Target, a DUF1798 domain-containing protein from Bacilli: MNNVHQLTKRLKKILNELCVRYHNSDPPENKRDPQYFSYVKEVTAPIFSLLDEWEQACLLAIENRSINVFPAQIQSTKENMELIIMHSYYIDIRKKRYMSYIQSIEFVFNQIMDH

Starting minibinder: PNEIYEWLPIFKSILSRYQQRLADLKAALAASGGGSKLAKELRKAIKKLSGEIVDVKDDIEEVKELAPAIDEVLAAAEDDN

The predicted pose of the binder on its target:
């Protein structure tokens, strides 16, 4: 069972959707709108849960030598995902910074998928 | 269970790990020869991470400004009778 591959595929799809949102959406008119904040929390909570599941699956796969990445790469990728989820909805950082997170995440996801 | 606050503890945890990483890099640089290839790579990493730390500190301040929802949640909790 390639659980890591399935979870990584789901996260890659989500990453693409987040990236599309960042590039095609406007920032909220009022970033302090509590209804918007509640909405963002609601729609992103499953993504945070999936990240936890993905991390655990990756660590087990590393332990079993099923994938060729280091645990530190998994940790940093999870951190980068956590950061860009907020910025995808608030659209509040410059494109250069945003894309550096995307590129770092994609590198690790692709490394996992190639093995 | 305060899901409204999840962004703040997440980003603070990231900052804490970044700060520890920076301390580790600086210690490694101090242990290296100043003109070595390793020292050059460590200086690049330190510069990059220092910028990332500033960025995450700004993110944390932004998350705190989003916190108007915290007052509304607390008010709702007091009214649940």
């Amino acid at each position: 069972m390639n659980n890591v591959h399935q979870l990584t595929k789901r996260l890659k799809k989500i990453l693409n959707e987040l990236c599309v949102r960042y590039h095609n959406s406007d920032p909220p008119e009022n970033k302090r709108d509590p209804q918007y904040f509640s909405y963002v929390k609601e729609v992103t909570a499953p993504i945070f849960s999936l990240l936890d599941e993905w991390e655990q699956a990756c660590l087990l796969a590393i332990e079993n030598r099923s994938i060729n990445v280091f645990p530190a790469q998994i940790q940093s990728t999870k951190e980068n995902m956590e950061l860009i989820i907020m910025h995808s909805y608030y659209i509040d950082i410059r494109k250069k910074r945003y894309m550096s997170y995307i590129q770092s995440i994609e590198f690790v996801f692709n490394q996992i998928m190639d093995h | 269970p305060n899901e409204i606050y999840e962004w703040l503890p997440i980003f603070k945890s990231i900052l804490s790990r970044y700060q520890q990483r920076l301390a580790d890099l600086k210690a490694a640089l101090a242990a290296s020869g100043g003109g070595s290839k390793l020292a050059k790579e460590l200086r690049k990493a330190i510069k990059k991470l220092s910028g990332e730390i500033v960025d995450v500190k700004d993110d944390i301040e932004e998350v705190k400004e989003l916190a108007p929802a915290i007052d509304e949640v607390l008010a709702a909790a007091e009214d649940d009778n």

All structures and binding effects described here are computed, and none has been measured.

## Variant 1: I10M

I10, in the binder's first helix, rests against target F48 and E82. If I10M is tested, it should come out behind the current lead, the starting design. Methionine reaches the same residues, but binder V56 loses target L83 and binder L66 gives up target F37 to I70 and V73. The flexible chain may fit this spot less snugly than branched isoleucine.

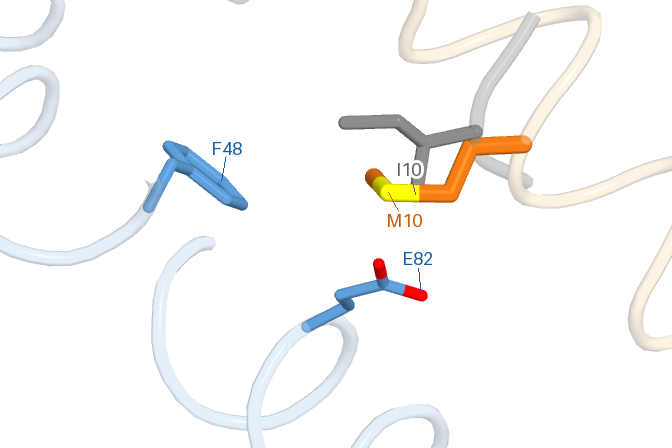
I10M beside target F48 and E82, with the old side chain gray, the new one orange and target residues blue. The close-ups each come from a single predicted structure, whose polar contacts are dashed; the text goes by what most predictions agree on, which may be fewer bonds.

## Variant 2: D59S

D59, in the binder's second helix, hydrogen-bonds to target H87 and forms a salt bridge with target R97. Scored against the target, D59S shows a large predicted loss in affinity. The model cannot place this variant reliably. Serine probably gives up the charge pairing while being too small to offer much in exchange.

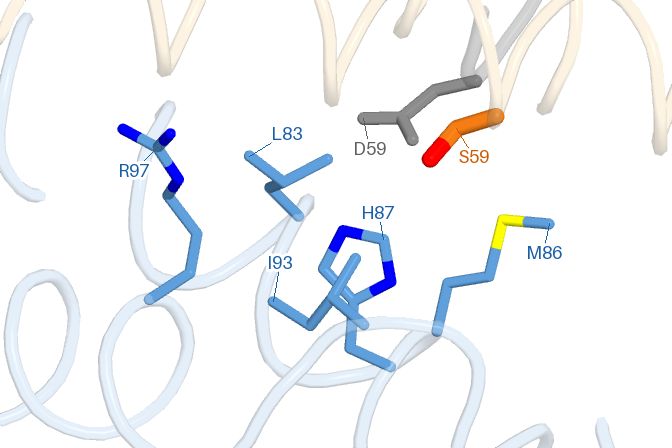
D59S with target L83, M86, H87 and R97.

## Variant 3: F11R

Binder F11, in helix 1, lies against target L83 and M86. The thing to know about F11R is that it is predicted to weaken the interaction greatly. No dependable binding geometry emerges, likely because a charged group is costly to bury among the hydrophobic side chains that suit an aromatic ring.

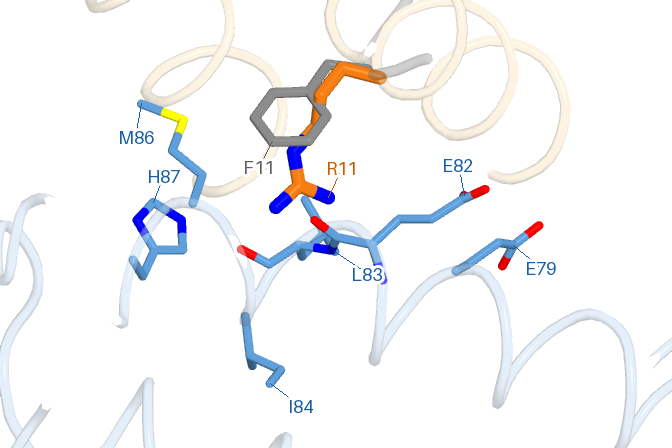
F11R overlaid on the earlier pose, near target L83, M86 and H87.

## Variant 4: E62D

Binder E62, in helix 2, touches target K31 and M86, forms a salt bridge with K31, and sits near the like charge of target D92. The E62D variant's affinity is estimated to be far lower than that of the current lead. Aspartate loses K31 and M86 but stays close to D92, while binder I70 picks up target F37. One carbon shorter, the side chain seems to keep the repulsion without reaching the attraction.

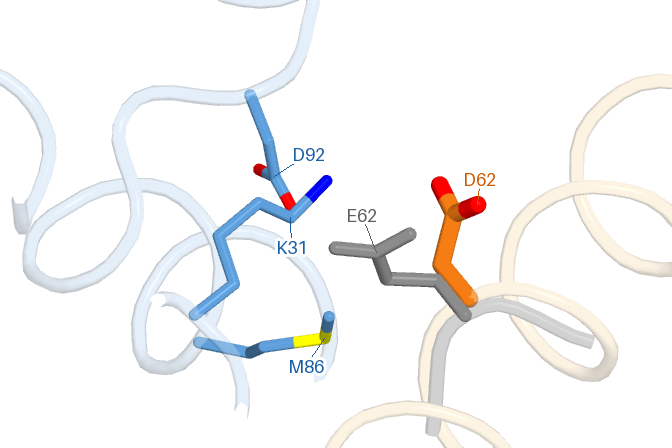
E62D with target K31, M86 and D92.

## Variant 5: L66W

Binder L66, in helix 2, contacts target K31, F37 and Y90. With L66W on the binder, predicted affinity decreases relative to the current lead. Tryptophan keeps K31 and Y90 but loses F37, and binder V56 and V63 come away from target L83 and M86. The bulky ring may prop helix 2 off the surface.

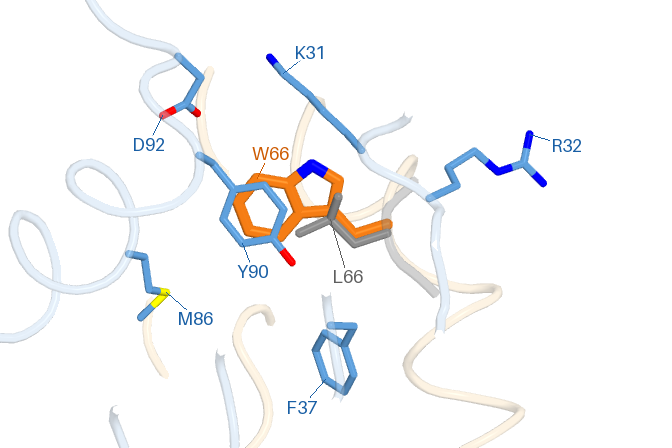
L66W with target K31, F37 and Y90.

## Variant 6: R17Y and E72V

Binder R17, in helix 1, touches target Q75 and forms a salt bridge with target E79. Binder E72, in helix 3, has no consistent partner on the target. Together, R17Y and E72V are predicted to be very unfavorable for binding. The complex is too uncertain to read contacts from. A large aromatic ring may suit this polar patch poorly, but the two swaps cannot be separated.

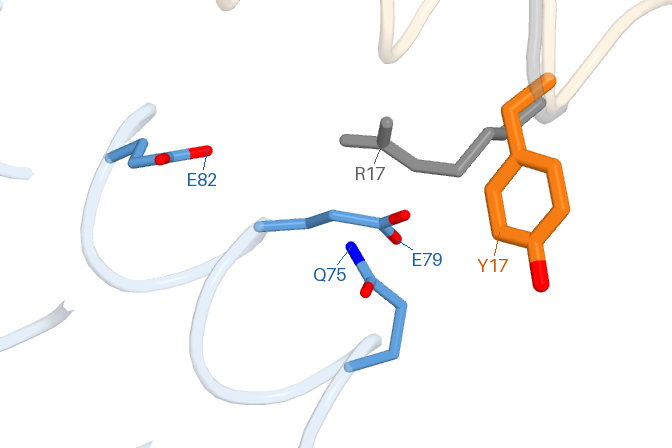
R17Y overlaid on the earlier pose, near target Q75, E79 and E82.

## Variant 7: D55E and D59H

Binder D55 and D59, a turn apart in helix 2, both form salt bridges with target R97, and D59 also hydrogen-bonds to target H87. If D55E with D59H is tested, it should come out far behind the current lead. The model finds no convincing placement. Lengthening one acid and replacing the other with a ring plausibly disrupts the pairing with R97, though either swap could dominate.

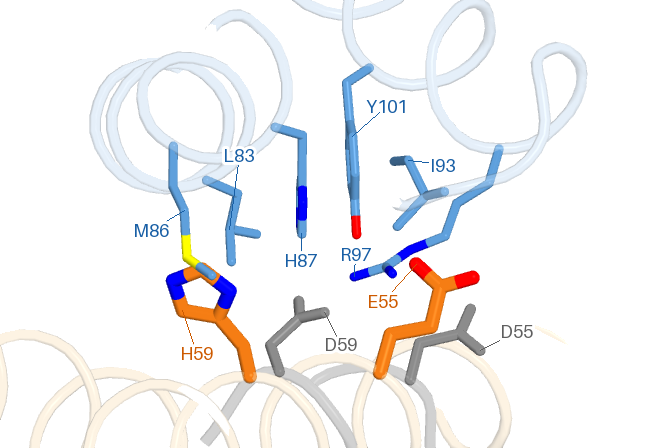
D55E and D59H overlaid on the earlier pose, near target H87, R97 and Y101.

## Variant 8: E3G and D59V

Binder E3, in the N-terminal loop, makes a backbone hydrogen bond to target K41, and binder D59 pairs with target H87 and R97. Scored against the target, E3G with D59V shows essentially no predicted change in affinity. The binder shifts: G3 only grazes K41, and V59 settles against target L83, M86 and I91. Binder G51 hydrogen-bonds to R97 through the backbone, and binder E52 and D55 reach target Y101. Binder E62 leaves target D92, while V63 and L66 lose target M86 and K31. Hydrophobic contact and the new pose may compensate for the missing aspartate, as serine apparently could not. Neither swap is kept.

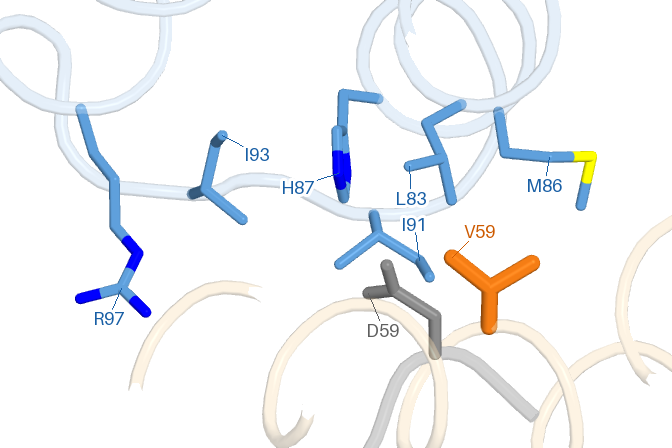
D59V with target L83, M86, I91 and R97.

## Variant 9: I10D

This swap returns to binder I10, beside target F48 and E82. The model's message on I10D is that it sharply weakens the interaction. No trustworthy pose results. Aspartate likely fails twice over, removing hydrophobic surface from F48 and bringing a negative charge toward E82.

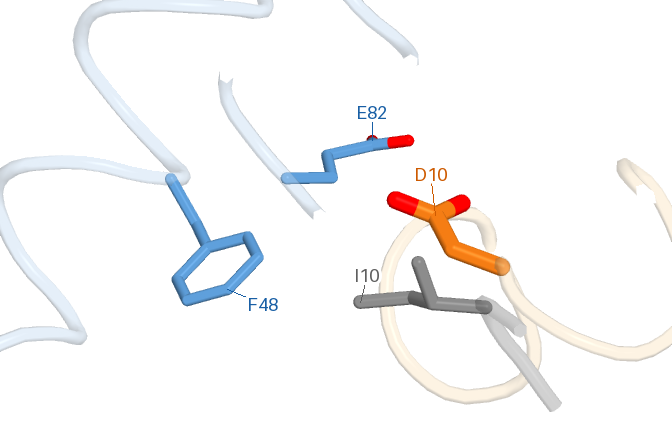
I10D overlaid on the earlier pose, near target F48 and E82.

## Variant 10: P68F

Binder P68, in the loop after helix 2, only brushes target R32. The P68F variant's affinity is estimated to be close to that of the current lead. Phenylalanine finds no lasting partner, which probably explains the indifference. Binder A69 and I70 gain target R32 and E3 leans on target K41, while L66 loses target F37. The swap is not kept.

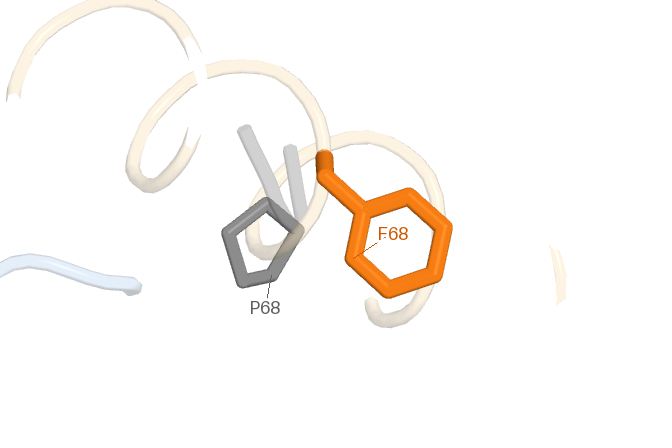
P68F with the old binder overlaid on the new pose, and no target residue near enough to draw.

## Variant 11: E3D and E65Q

Binder E3 has its backbone hydrogen bond to target K41, and binder E65, in helix 2, forms salt bridges with K31 and R32 in a target loop. With E3D and E65Q on the binder, computed affinity falls relative to the current lead. D3 and Q65 retain only faint contact with K41 and R32, respectively. Removing a charge from beside the basic loop is a plausible cause, but E3D may contribute.

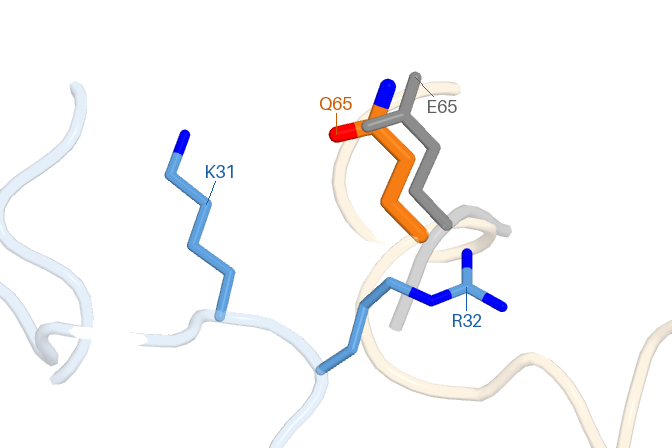
E65Q with target K31 and R32.

## Variant 12: I14V and Y18E

In helix 1, binder I14 lies against target E79 and L83, and binder Y18 skims target E79, N80 and L83. The pairing of I14V and Y18E is modelled as strongly unfavorable for binding. Its position on the target is unresolved. Valine may cover less of L83, and glutamate may repel E79, but their shares of the loss are unknown.

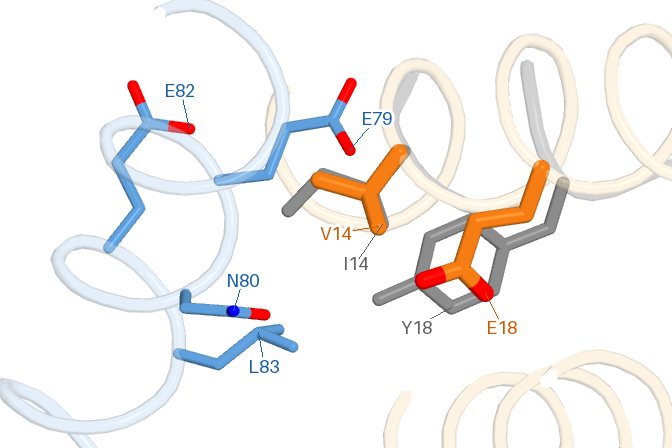
I14V and Y18E with target E79, N80 and L83.

## Variant 13: L66D

Binder L66 sits against target K31, F37 and Y90. If L66D is tested, it should come out ahead of the current lead. Aspartate stays against K31 and adds a backbone hydrogen bond to target R32. Binder I4 now touches Y90, and binder E6 gains F37 and a salt bridge with target K41, although V63 loses target M86. A small acid probably suits the basic loop better than leucine or tryptophan, and may leave room for helix 1 to settle. This variant becomes the current lead.

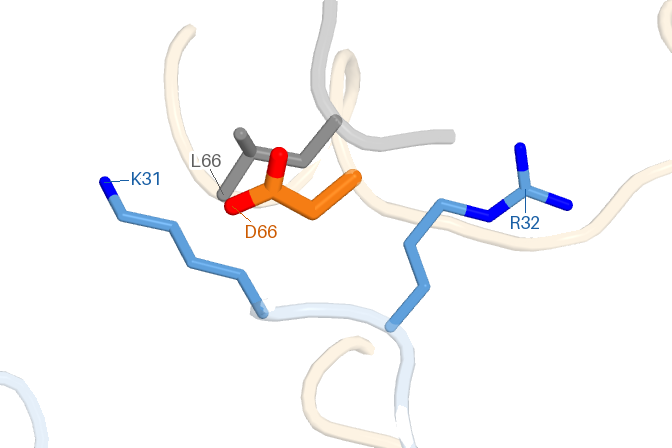
L66D beside target K31 and R32, with the old binder overlaid on the new pose.

## Variant 14: I4M

In the current lead, binder I4, at the start of helix 1, rests on target Y90. Scored against the target, I4M shows a large computed loss in affinity. Methionine contacts target F37 instead. Binder E3 gains F37 and K41, while E6 loses F37 and R17 loses a salt bridge it had formed with target E82. Compact isoleucine may seat this end of the helix better.

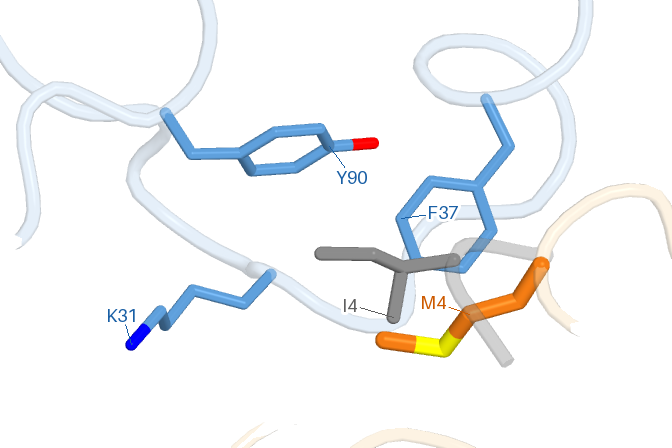
I4M with target K31, F37 and Y90.

## Variant 15: I10L

Binder I10 now touches target M86 as well as F48 and E82. The point about I10L is that it is expected to weaken the interaction. Leucine keeps the same partners, and binder Y18 even gains a hydrogen bond to target N80, so the contacts do not explain the loss. Taken with I10M, the result suggests that isoleucine's shape matters beyond its hydrophobicity.

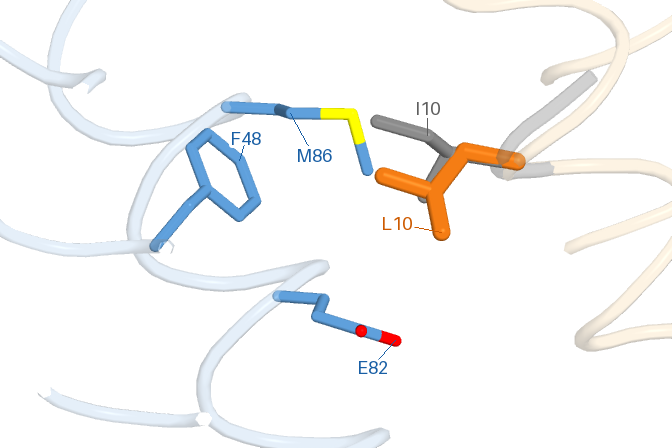
I10L with target F48, E82 and M86.

## Variant 16: R17S and Y18K

Binder R17 forms salt bridges with target E79 and E82, and binder Y18 leans on E79. With R17S and Y18K, affinity is estimated to be higher than that of the current lead. S17 hydrogen-bonds to target Q75 and E79, and K18 forms a salt bridge with E79. The positive charge moves one position along, and a small hydroxyl takes its former place. That arrangement seems to suit the acidic patch, consistent with the poor showing of the variant carrying Y18E, though neither swap can be credited alone. Both join L66D in the current lead.

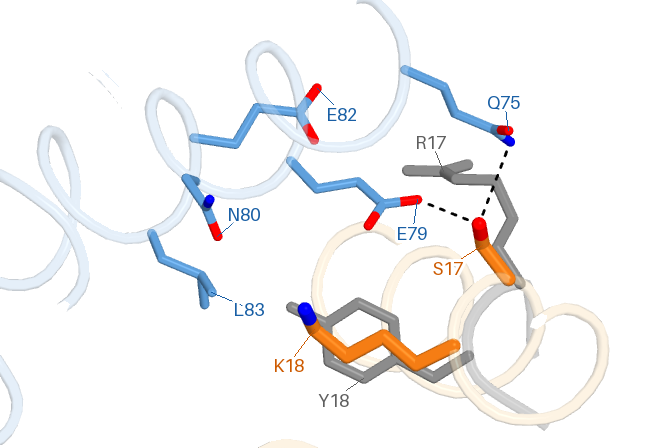
R17S and Y18K with target Q75, E79 and E82.

## Variant 17: I4M on the updated lead

Binder I4 still rests on target Y90, now with S17 and K18 farther along its helix. With I4M on this binder, predicted affinity decreases relative to the current lead. This time methionine keeps Y90 and binder E3 gains target F37, but binder I10 loses target M86 and F11 loses target H87. Losing Y90 therefore cannot be the whole explanation for variant 14. In both backgrounds, methionine appears to disturb how helix 1 sits.

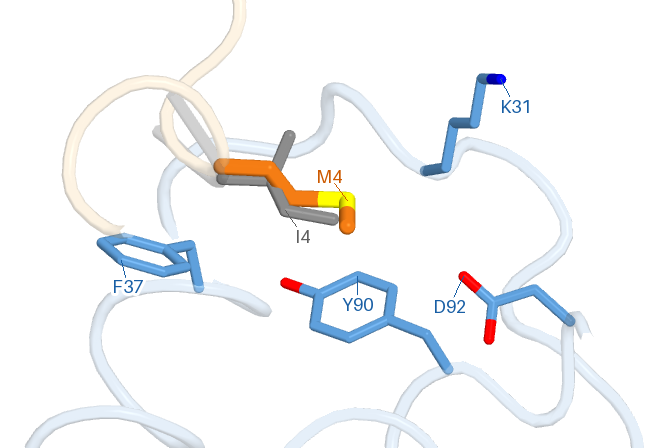
I4M with target F37, Y90 and D92.

## Variant 18: E3P

Binder E3, in the N-terminal loop, now makes only glancing contact with target R32 and F37. For binding to the target, E3P is predicted to be unfavorable. Proline lies against F37, while binder D66 trades its contact and salt bridge with target K31 for a salt bridge with R32. The stiffer backbone may nudge the binder away from K31, though the link is indirect. The swap is not kept.

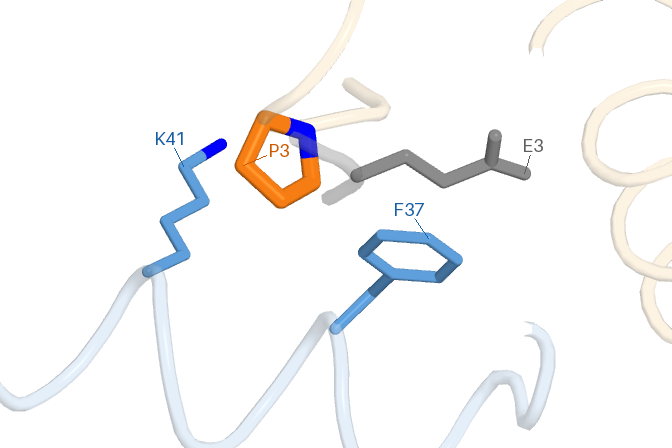
E3P beside target F37 and K41, with the old binder overlaid on the new pose.

## Final design

The best design is variant 16, carrying R17S, Y18K and L66D. It is predicted to bind far better than the starting design, and its interface is modelled with confidence.

Final sequence: PNEIYEWLPIFKSILSSKQQRLADLKAALAASGGGSKLAKELRKAIKKLSGEIVDVKDDIEEVKEDAPAIDEVLAAAEDDN

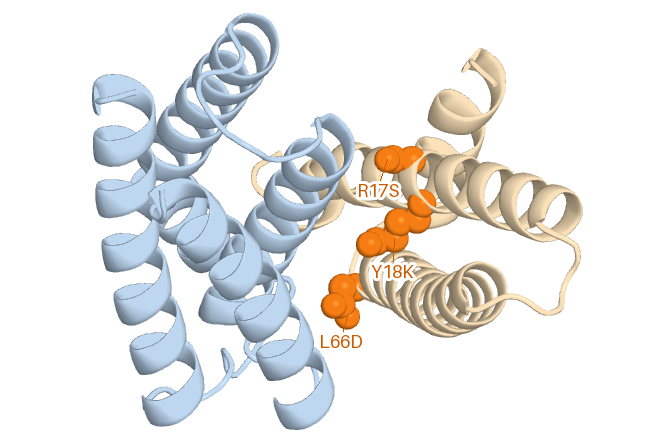
The final complex, with the target pale blue, the binder pale orange and the changed side chains as orange spheres.

## What the target wants

The predictions favor a hydrophobic face on binder helix 1. I4, W7, I10, F11 and I14 cover target F37, V40, F48, L83, M86 and Y90. Isoleucine is preferred at positions 4 and 10, where even similar hydrophobic residues fare worse. W7 is never varied, so its importance is inferred from its contacts.

Around that face, they favor complementary charges. Target E79 takes binder K18 and R21, with S17 hydrogen-bonding alongside. Target R97 takes binder D55 and D59, although valine at 59 is tolerated with E3G in a shifted pose. The target's K31 and R32 loop suits acids, with glutamate's reach at binder position 62 and a compact aspartate at 66. At the edges, binder E6 pairs with target K41, and binder K48 hydrogen-bonds to target S104.

The predictions argue against aspartate at binder position 10, arginine at 11, serine at 59, a shorter acid at 62, tryptophan at 66 and proline at 3. The paired swaps suggest, less firmly, avoiding an aromatic ring at 17, an acid at 18 and loss of the charge at 65.